Edits to a minibinder against a Nocardioides HPt domain-containing protein

The binder covers a helical surface of an HPt domain-containing protein from Nocardioides, where leucines and aromatic rings lie among arginines, asparagines and serines. All structures and binding outcomes here are computed, not measured.

Target sequence: MQLPPTPAIAGLDVERLDELRDLDPGNTTYLDRALANFVRNSLEAPAKFREIIADGDAAQLRASAHRLLGSALNLGTVVAVEPLRALEAHADSGTTAGAELLVPAADGALRRGRAQLALYQATYQAMGVDPAHSA

Starting binder, 75 residues: MDYAEELLKNFEDPEVRKKISLGLAIFYNFNPFDVDPDDEELVEFIAKALGVSKKEAKEFIKGADKLNDYYFKNQ

Folding the sequences together gives this model.
Amino acid sequence: MQLPPTPAIAGLDVERLDELRDLDPGNTTYLDRALANFVRNSLEAPAKFREIIADGDAAQLRASAHRLLGSALNLGTVVAVEPLRALEAHADSGTTAGAELLVPAADGALRRGRAQLALYQATYQAMGVDPAHSA
Amino acid sequence: MDYAEELLKNFEDPEVRKKISLGLAIFYNFNPFDVDPDDEELVEFIAKALGVSKKEAKEFIKGADKLNDYYFKNQ
Repeated sequence: MQLPPTPAIAGLDVERLDELRDLDPGNTTYLDRALANFVRNSLEAPAKFREIIADGDAAQLRASAHRLLGSALNLGTVVAVEPLRALEAHADSGTTAGAELLVPAADGALRRGRAQLALYQATYQAMGVDPAHSA
Repeated sequence: MDYAEELLKNFEDPEVRKKISLGLAIFYNFNPFDVDPDDEELVEFIAKALGVSKKEAKEFIKGADKLNDYYFKNQ
């Protein structure tokens, strides 16, 4: 038995998130854990980026931005994609100089993404407790 | 052939794409600021989530960027 499609949430690819939700019907343990990890990592990210930028480590900035971009893509957090690509692209030029100006946009997008993902998670948790769909 | 290559070879199978999708979501969200491909918690998380051996999970982790590039290029 499949859950219904999630209504649109601005800034999220809910179709992709529904695919992740539906990988093991009735078991969202792994999705729940990936979402919790995103919340933690995205809360830490602005400070981590600023430390890396202050250290002048362009390679680490590029790698960290690349991996957090992968995180956002895979969880359908569309709002965060462009700011994280901008950080990665800046670091690809071989410098961290001026990259600190890009961190506020990434921080704001990640904050919005966390709120949107929390709404998404609450939606499927409500669906997952419906006895008619579970039985 | 390693597990990541096996997944790519079978990409047309919807169940394979779902495994790739879940594994990538776990991988990129584990620790984006310091990746240790031999981290036992990461390896166990992926192994359990995908229903594969620890060896296959390590192969997934090593191939993760390639899988990600292919997945988002070909969807």

The binder meets this surface with helices 2, 3 and 4 and the loop after helix 2. Each mutant is compared with the parent sequence, meaning the best design so far, and its edits carry forward only if it becomes the new parent. Edited residues always belong to the binder.

The L22→E, F33→A mutant is predicted to bind far worse than the parent sequence. In helix 2, L22 lies against target L23 and Y30, contacts that glutamate gives up. In the loop, F33 reaches target A45, K48, F49 and S64, whereas alanine only grazes N41 and R67. Either loss of nonpolar packing could be costly.

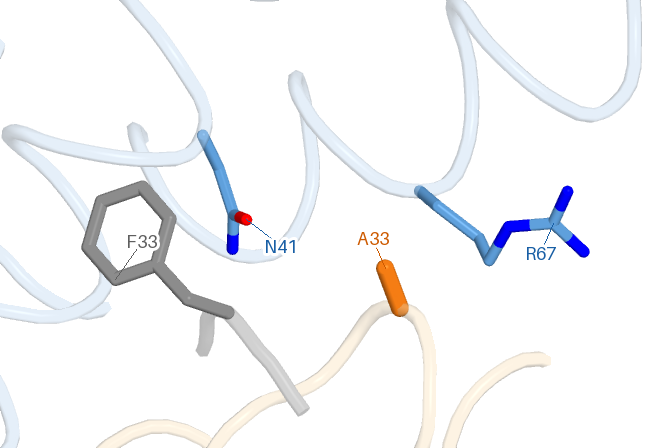
F33→A near target N41 and R67, with the old binder laid onto the new pose, the old side chain gray, the new one orange and target residues blue. Each close-up shows one of several predicted models, with close polar atoms joined by dashes; the description keeps to bonds found in a majority of the models.

If N29→Y and F33→E were made, predicted binding would be severely compromised. N29 in helix 2 hydrogen-bonds to target S71 and N41; in a shifted pose, tyrosine instead meets L20, Y30, A34 and N37. E33 forms a salt bridge with target K48, but the new contacts apparently cannot replace the old bonds and ring packing.

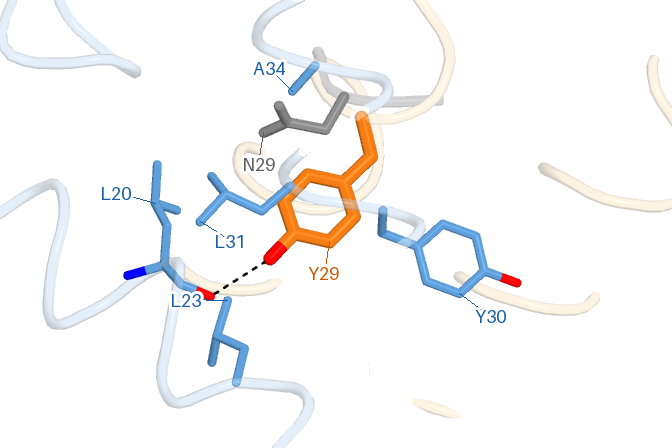
N29→Y with target L20, L23, Y30, L31 and A34, the old binder overlaid on the new pose.

When you put F45→Y and K48→D into helix 3, predicted affinity rises. Tyrosine keeps the ring against target Y30 and R33, while the shorter aspartate mostly withdraws from Y30. Binder A25 gains target L20, and binder N29 trades F38 for A34 and N37. The benefit may come from this resettling of helix 2. Both edits join the parent sequence.

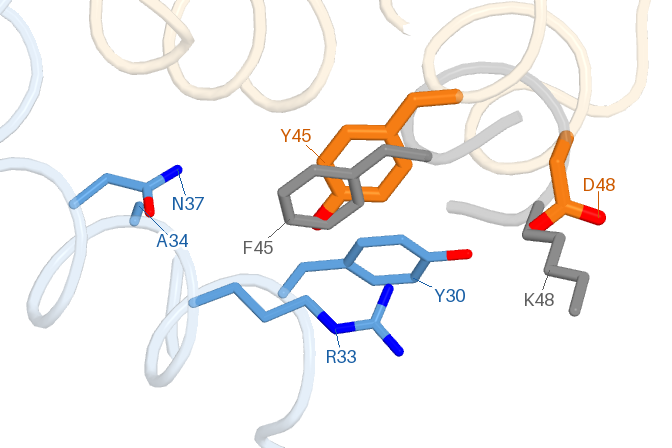
F45→Y and K48→D beside target Y30, R33, A34 and N37.

With F27→Y and Y28→F in helix 2, the binder is expected to bind worse. Position 27 loosens its contact with target R67, while position 28 still rests on R67, G70 and S71 without its hydroxyl. Binder N29 also leaves target A34. These modest changes do not clearly explain the decline.

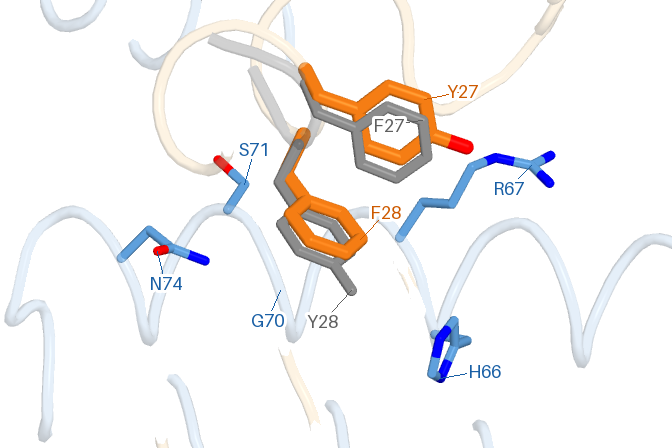
F27→Y and Y28→F with target H66, R67, G70, S71 and N74.

The pair F33→I and F72→Y stands far below the parent sequence in predicted binding. Isoleucine sits by target N41, R67 and L68, leaving the patch around A45 and F49, which suggests that hydrophobicity alone is insufficient here. In helix 4, Y72 adds hydrogen bonds to target L73 and N74 but loses R16.

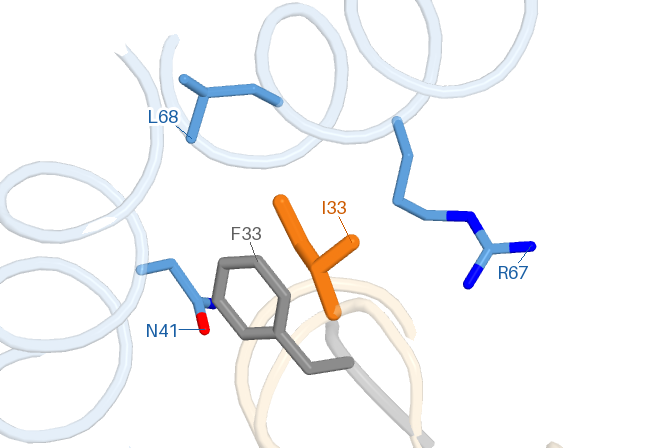
F33→I with target N41, R67 and L68, the old binder overlaid on the new pose.

The K18→R, Q75→I mutant's predicted binding parallels that of the parent sequence. Arginine in helix 2 leans on target L23 as lysine does, consistent with their similar long stems. At the binder's end, isoleucine gives up only a glancing contact with target E19. Neither edit is kept.

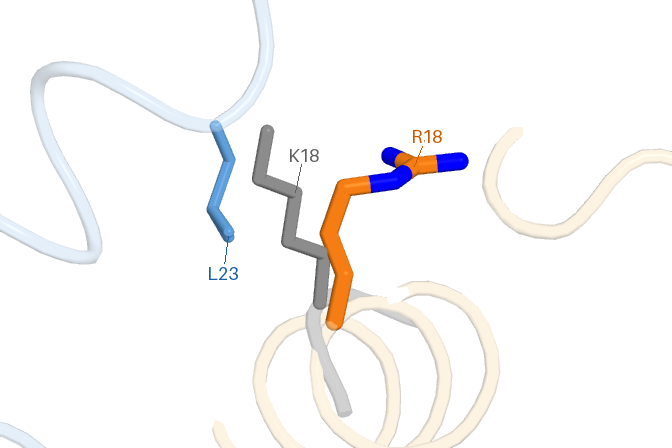
K18→R beside target L23.

If F27→E and P32→K were made, modelled binding would be much weaker. E27 replaces ring packing on target R67 with a salt bridge. In the loop, P32 fits against target N41, R67 and L68, while lysine merely brushes R40 and N41. Proline's rigidity may help shape this loop, although its effect is not isolated.

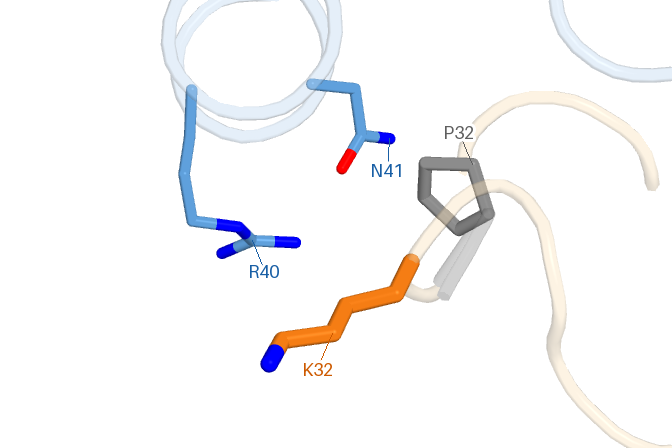
P32→K near target R40 and N41, the old binder overlaid on the new pose.

When you put F33→Y and D36→R into the loop, predicted affinity falls sharply. Position 36 has no lasting target contact in either form. Tyrosine adds just a hydroxyl, yet its ring leaves the patch around target A45 and F49 for N41 and R67. The original site may have no room for a polar tip.

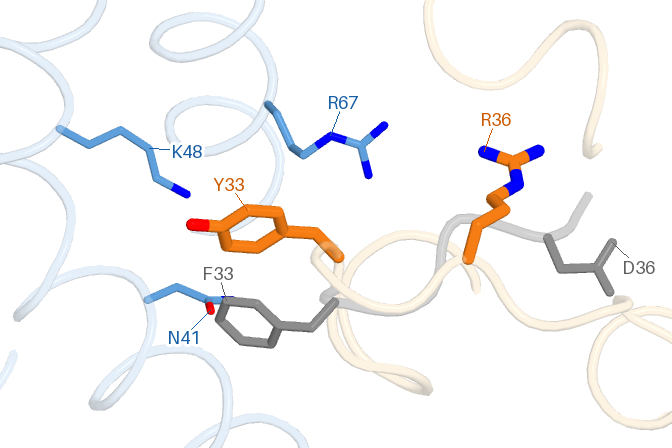
F33→Y and D36→R with target N41, K48 and R67, the old binder overlaid on the new pose.

With L22→D and D34→F in place, the binder is expected to bind far worse. Aspartate, like glutamate earlier, loses target L23 and Y30, and loop position 34 stays clear of the target before and after. An acid seems a poor substitute for leucine against these largely nonpolar neighbours.

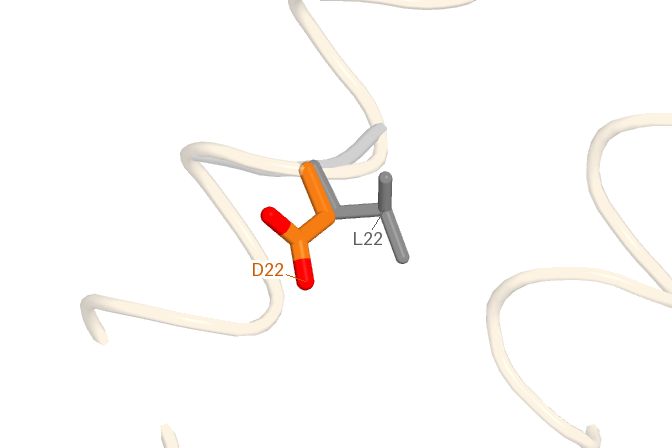
L22→D, with the old binder overlaid on the new pose and no target residue close enough to draw.

Together, L24→I and F33→P greatly underperform the parent sequence in predicted binding. Isoleucine in helix 2 firms up a faint contact with target N74. Proline, however, reaches only target N41, vacating the phenylalanine's site. Its small ring probably cannot span the distance.

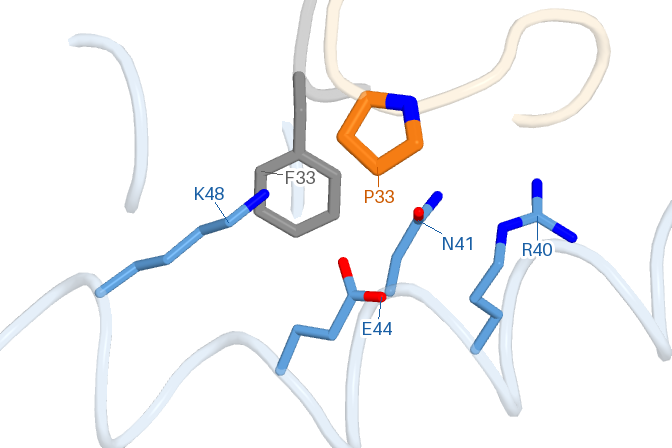
F33→P with target R40, N41, E44 and K48, the old binder overlaid on the new pose.

The S21→R, Y28→T mutant is predicted to bind worse than the parent sequence. S21 in helix 2 hydrogen-bonds to target R16. Arginine reaches further, touching L20 and N74 and pairing with E19, but brings its positive charge close to R16. T28 keeps target G70 and S71 and loses R67. Repulsion, lost ring packing or both may outweigh the added contacts.

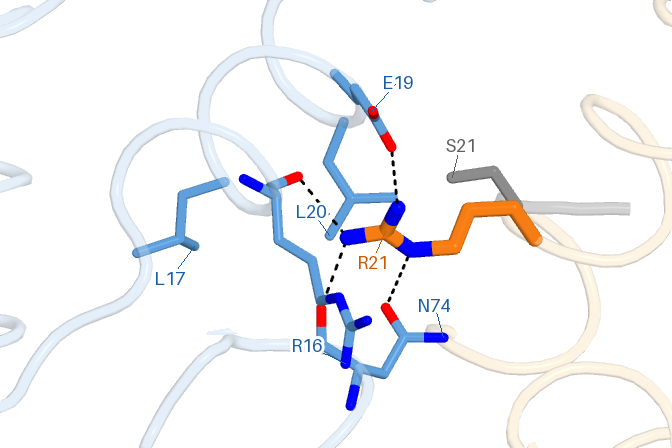
S21→R among target R16, L17, E19, L20 and N74.

If F33→P and K58→E were made, predicted binding would be badly compromised. Position 58 in helix 4 holds no steady target contact with either charge. Proline again abandons the patch around target A45 and F49, this time for N41 and R67. A similar drop with a different partner edit makes F33→P the likely cause.

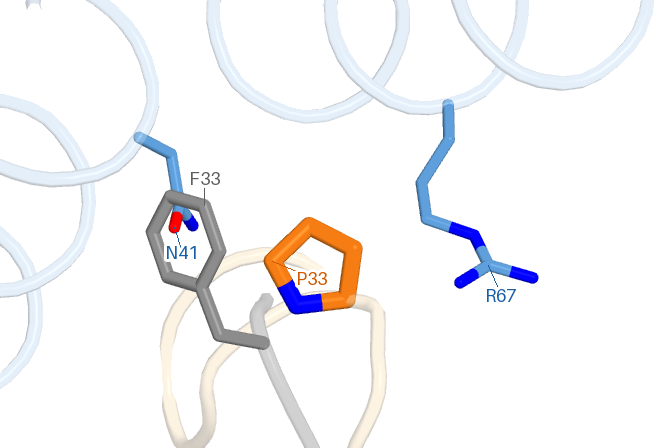
F33→P with target N41 and R67, the old binder overlaid on the new pose.

When you put V35→I and Y45→W into the binder, predicted affinity falls. Isoleucine in the loop touches target R67 as valine does, and tryptophan retains target Y30 and R33. The contacts leave this result unexplained.

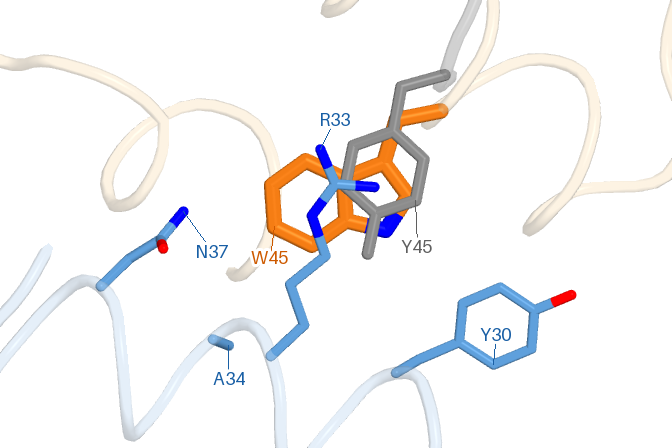
Y45→W beside target Y30, R33, A34 and N37.

With L24→G and A25→L in helix 2, the binder is expected to bind better. Position 24 only skims target N74 either way. A25 touches just target L20, whereas leucine extends to Y30, A34 and L75 and adds a backbone hydrogen bond with N74. Filling this largely nonpolar hollow plausibly helps, though glycine's share is unknown. Both edits join the parent sequence.

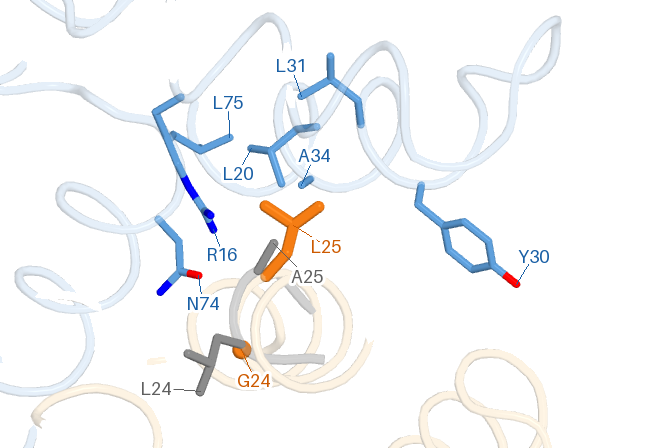
L24→G and A25→L with target residues including L20, Y30, A34, N74 and L75.

The pair Y28→W and Y45→F ranks far below the parent sequence in predicted binding. Tryptophan keeps target R67, G70 and S71 and adds H66, but binder D65 loses its hydrogen bond to that histidine and binder N29 loses its packing on S71, perhaps through crowding. F45 retains its packing but lacks the hydrogen bond that Y45 makes to target R33 in this parent.

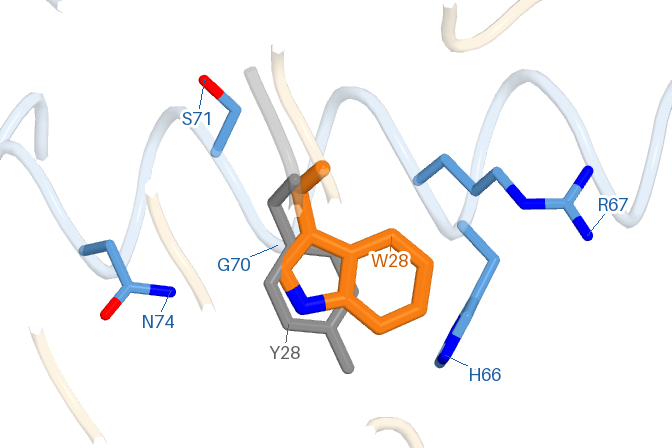
Y28→W with target H66, R67, G70, S71 and N74.

The Y28→L, F33→T mutant's predicted binding falls far short of the parent sequence. The pose shifts, and leucine leaves target R67 and G70 for A34, N37, N74 and L75, keeping S71. Threonine finds no stable contact. Removing both rings probably frees the binder to slide.

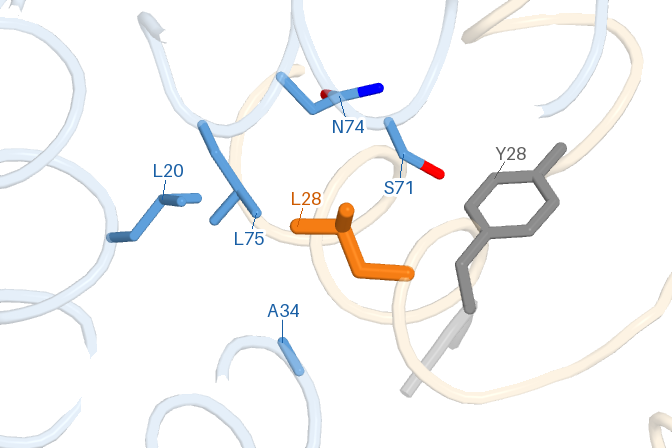
Y28→L with target L20, A34, S71, N74 and L75, the old binder overlaid on the new pose.

If V35→I and P37→D were made, predicted binding would be improved. Isoleucine now touches target A63 as well as R67, and loop position 37, previously unengaged, forms a salt bridge with R67. Since V35→I also appears in a weaker mutant, the charge pair is an appealing explanation, but neither edit is tested alone. Both are kept.

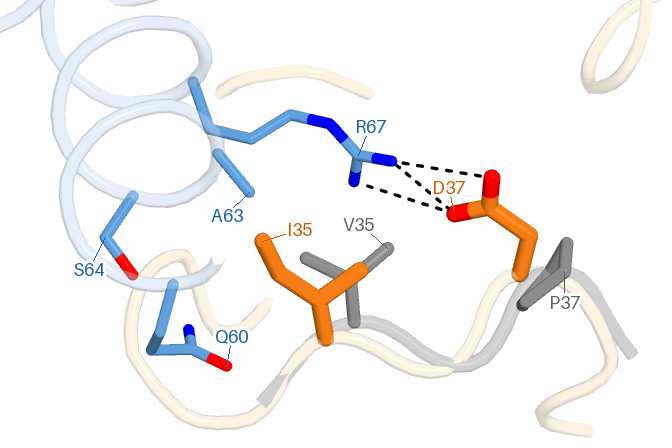
V35→I and P37→D with target Q60, A63, S64 and R67.

When you put Y28→D and F72→Q into the binder, predicted affinity drops steeply. Aspartate stays near target R67 and G70 but loses S71. F72 rests on target R16 and N74, whereas glutamine only grazes L73 and N74. Binder L22 and Y45 also lose their packing on target Y30, suggesting that the smaller polar residues loosen the wider interface.

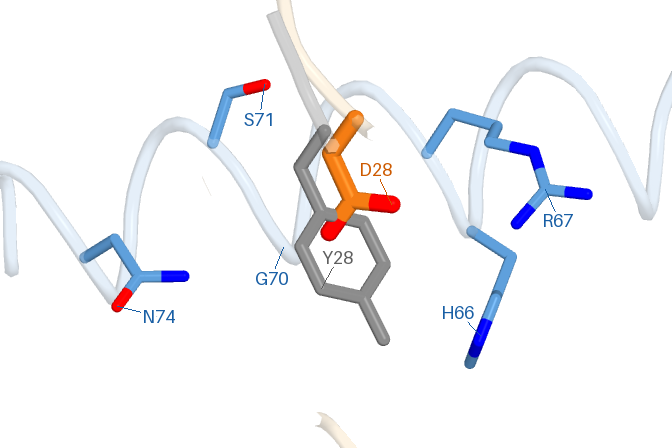
Y28→D with target H66, R67, G70, S71 and N74.

The best design overall carries L24→G, A25→L, V35→I, P37→D, F45→Y and K48→D. It is predicted to bind far better than the starting binder, and its interface is modelled with confidence.

Final sequence: MDYAEELLKNFEDPEVRKKISLGGLIFYNFNPFDIDDDDEELVEYIADALGVSKKEAKEFIKGADKLNDYYFKNQ

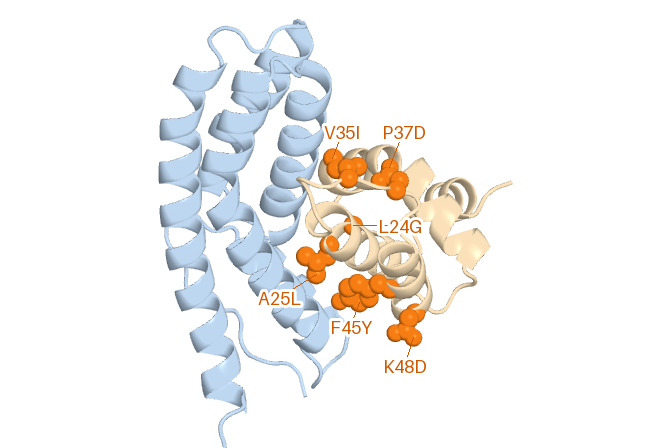
The final complex, with the target pale blue, the binder pale orange and side chains that differ from the start as orange spheres.

Against this target, the predictions favor an interface carried by binder helix 2 and the following loop, although paired edits make each preference an inference. The clearest is phenylalanine at binder position 33, against target A45, K48, F49, S64 and L68. Every mutant that replaces it, even with tyrosine, is predicted to bind far worse. Tyrosine is favored at binder position 28, over target R67, G70 and S71, with N29 and P32 retained nearby.

The predictions also favor leucines at binder positions 22 and 25 for the nonpolar surface around target L20, L23, Y30 and L75, isoleucine at 35 with aspartate at 37 around target R67, and tyrosine at 45, accompanied by D48, against target Y30 and R33. They argue against acids at binder position 22, tryptophan at 28 or 45, and giving up an existing ring contact to gain a salt bridge.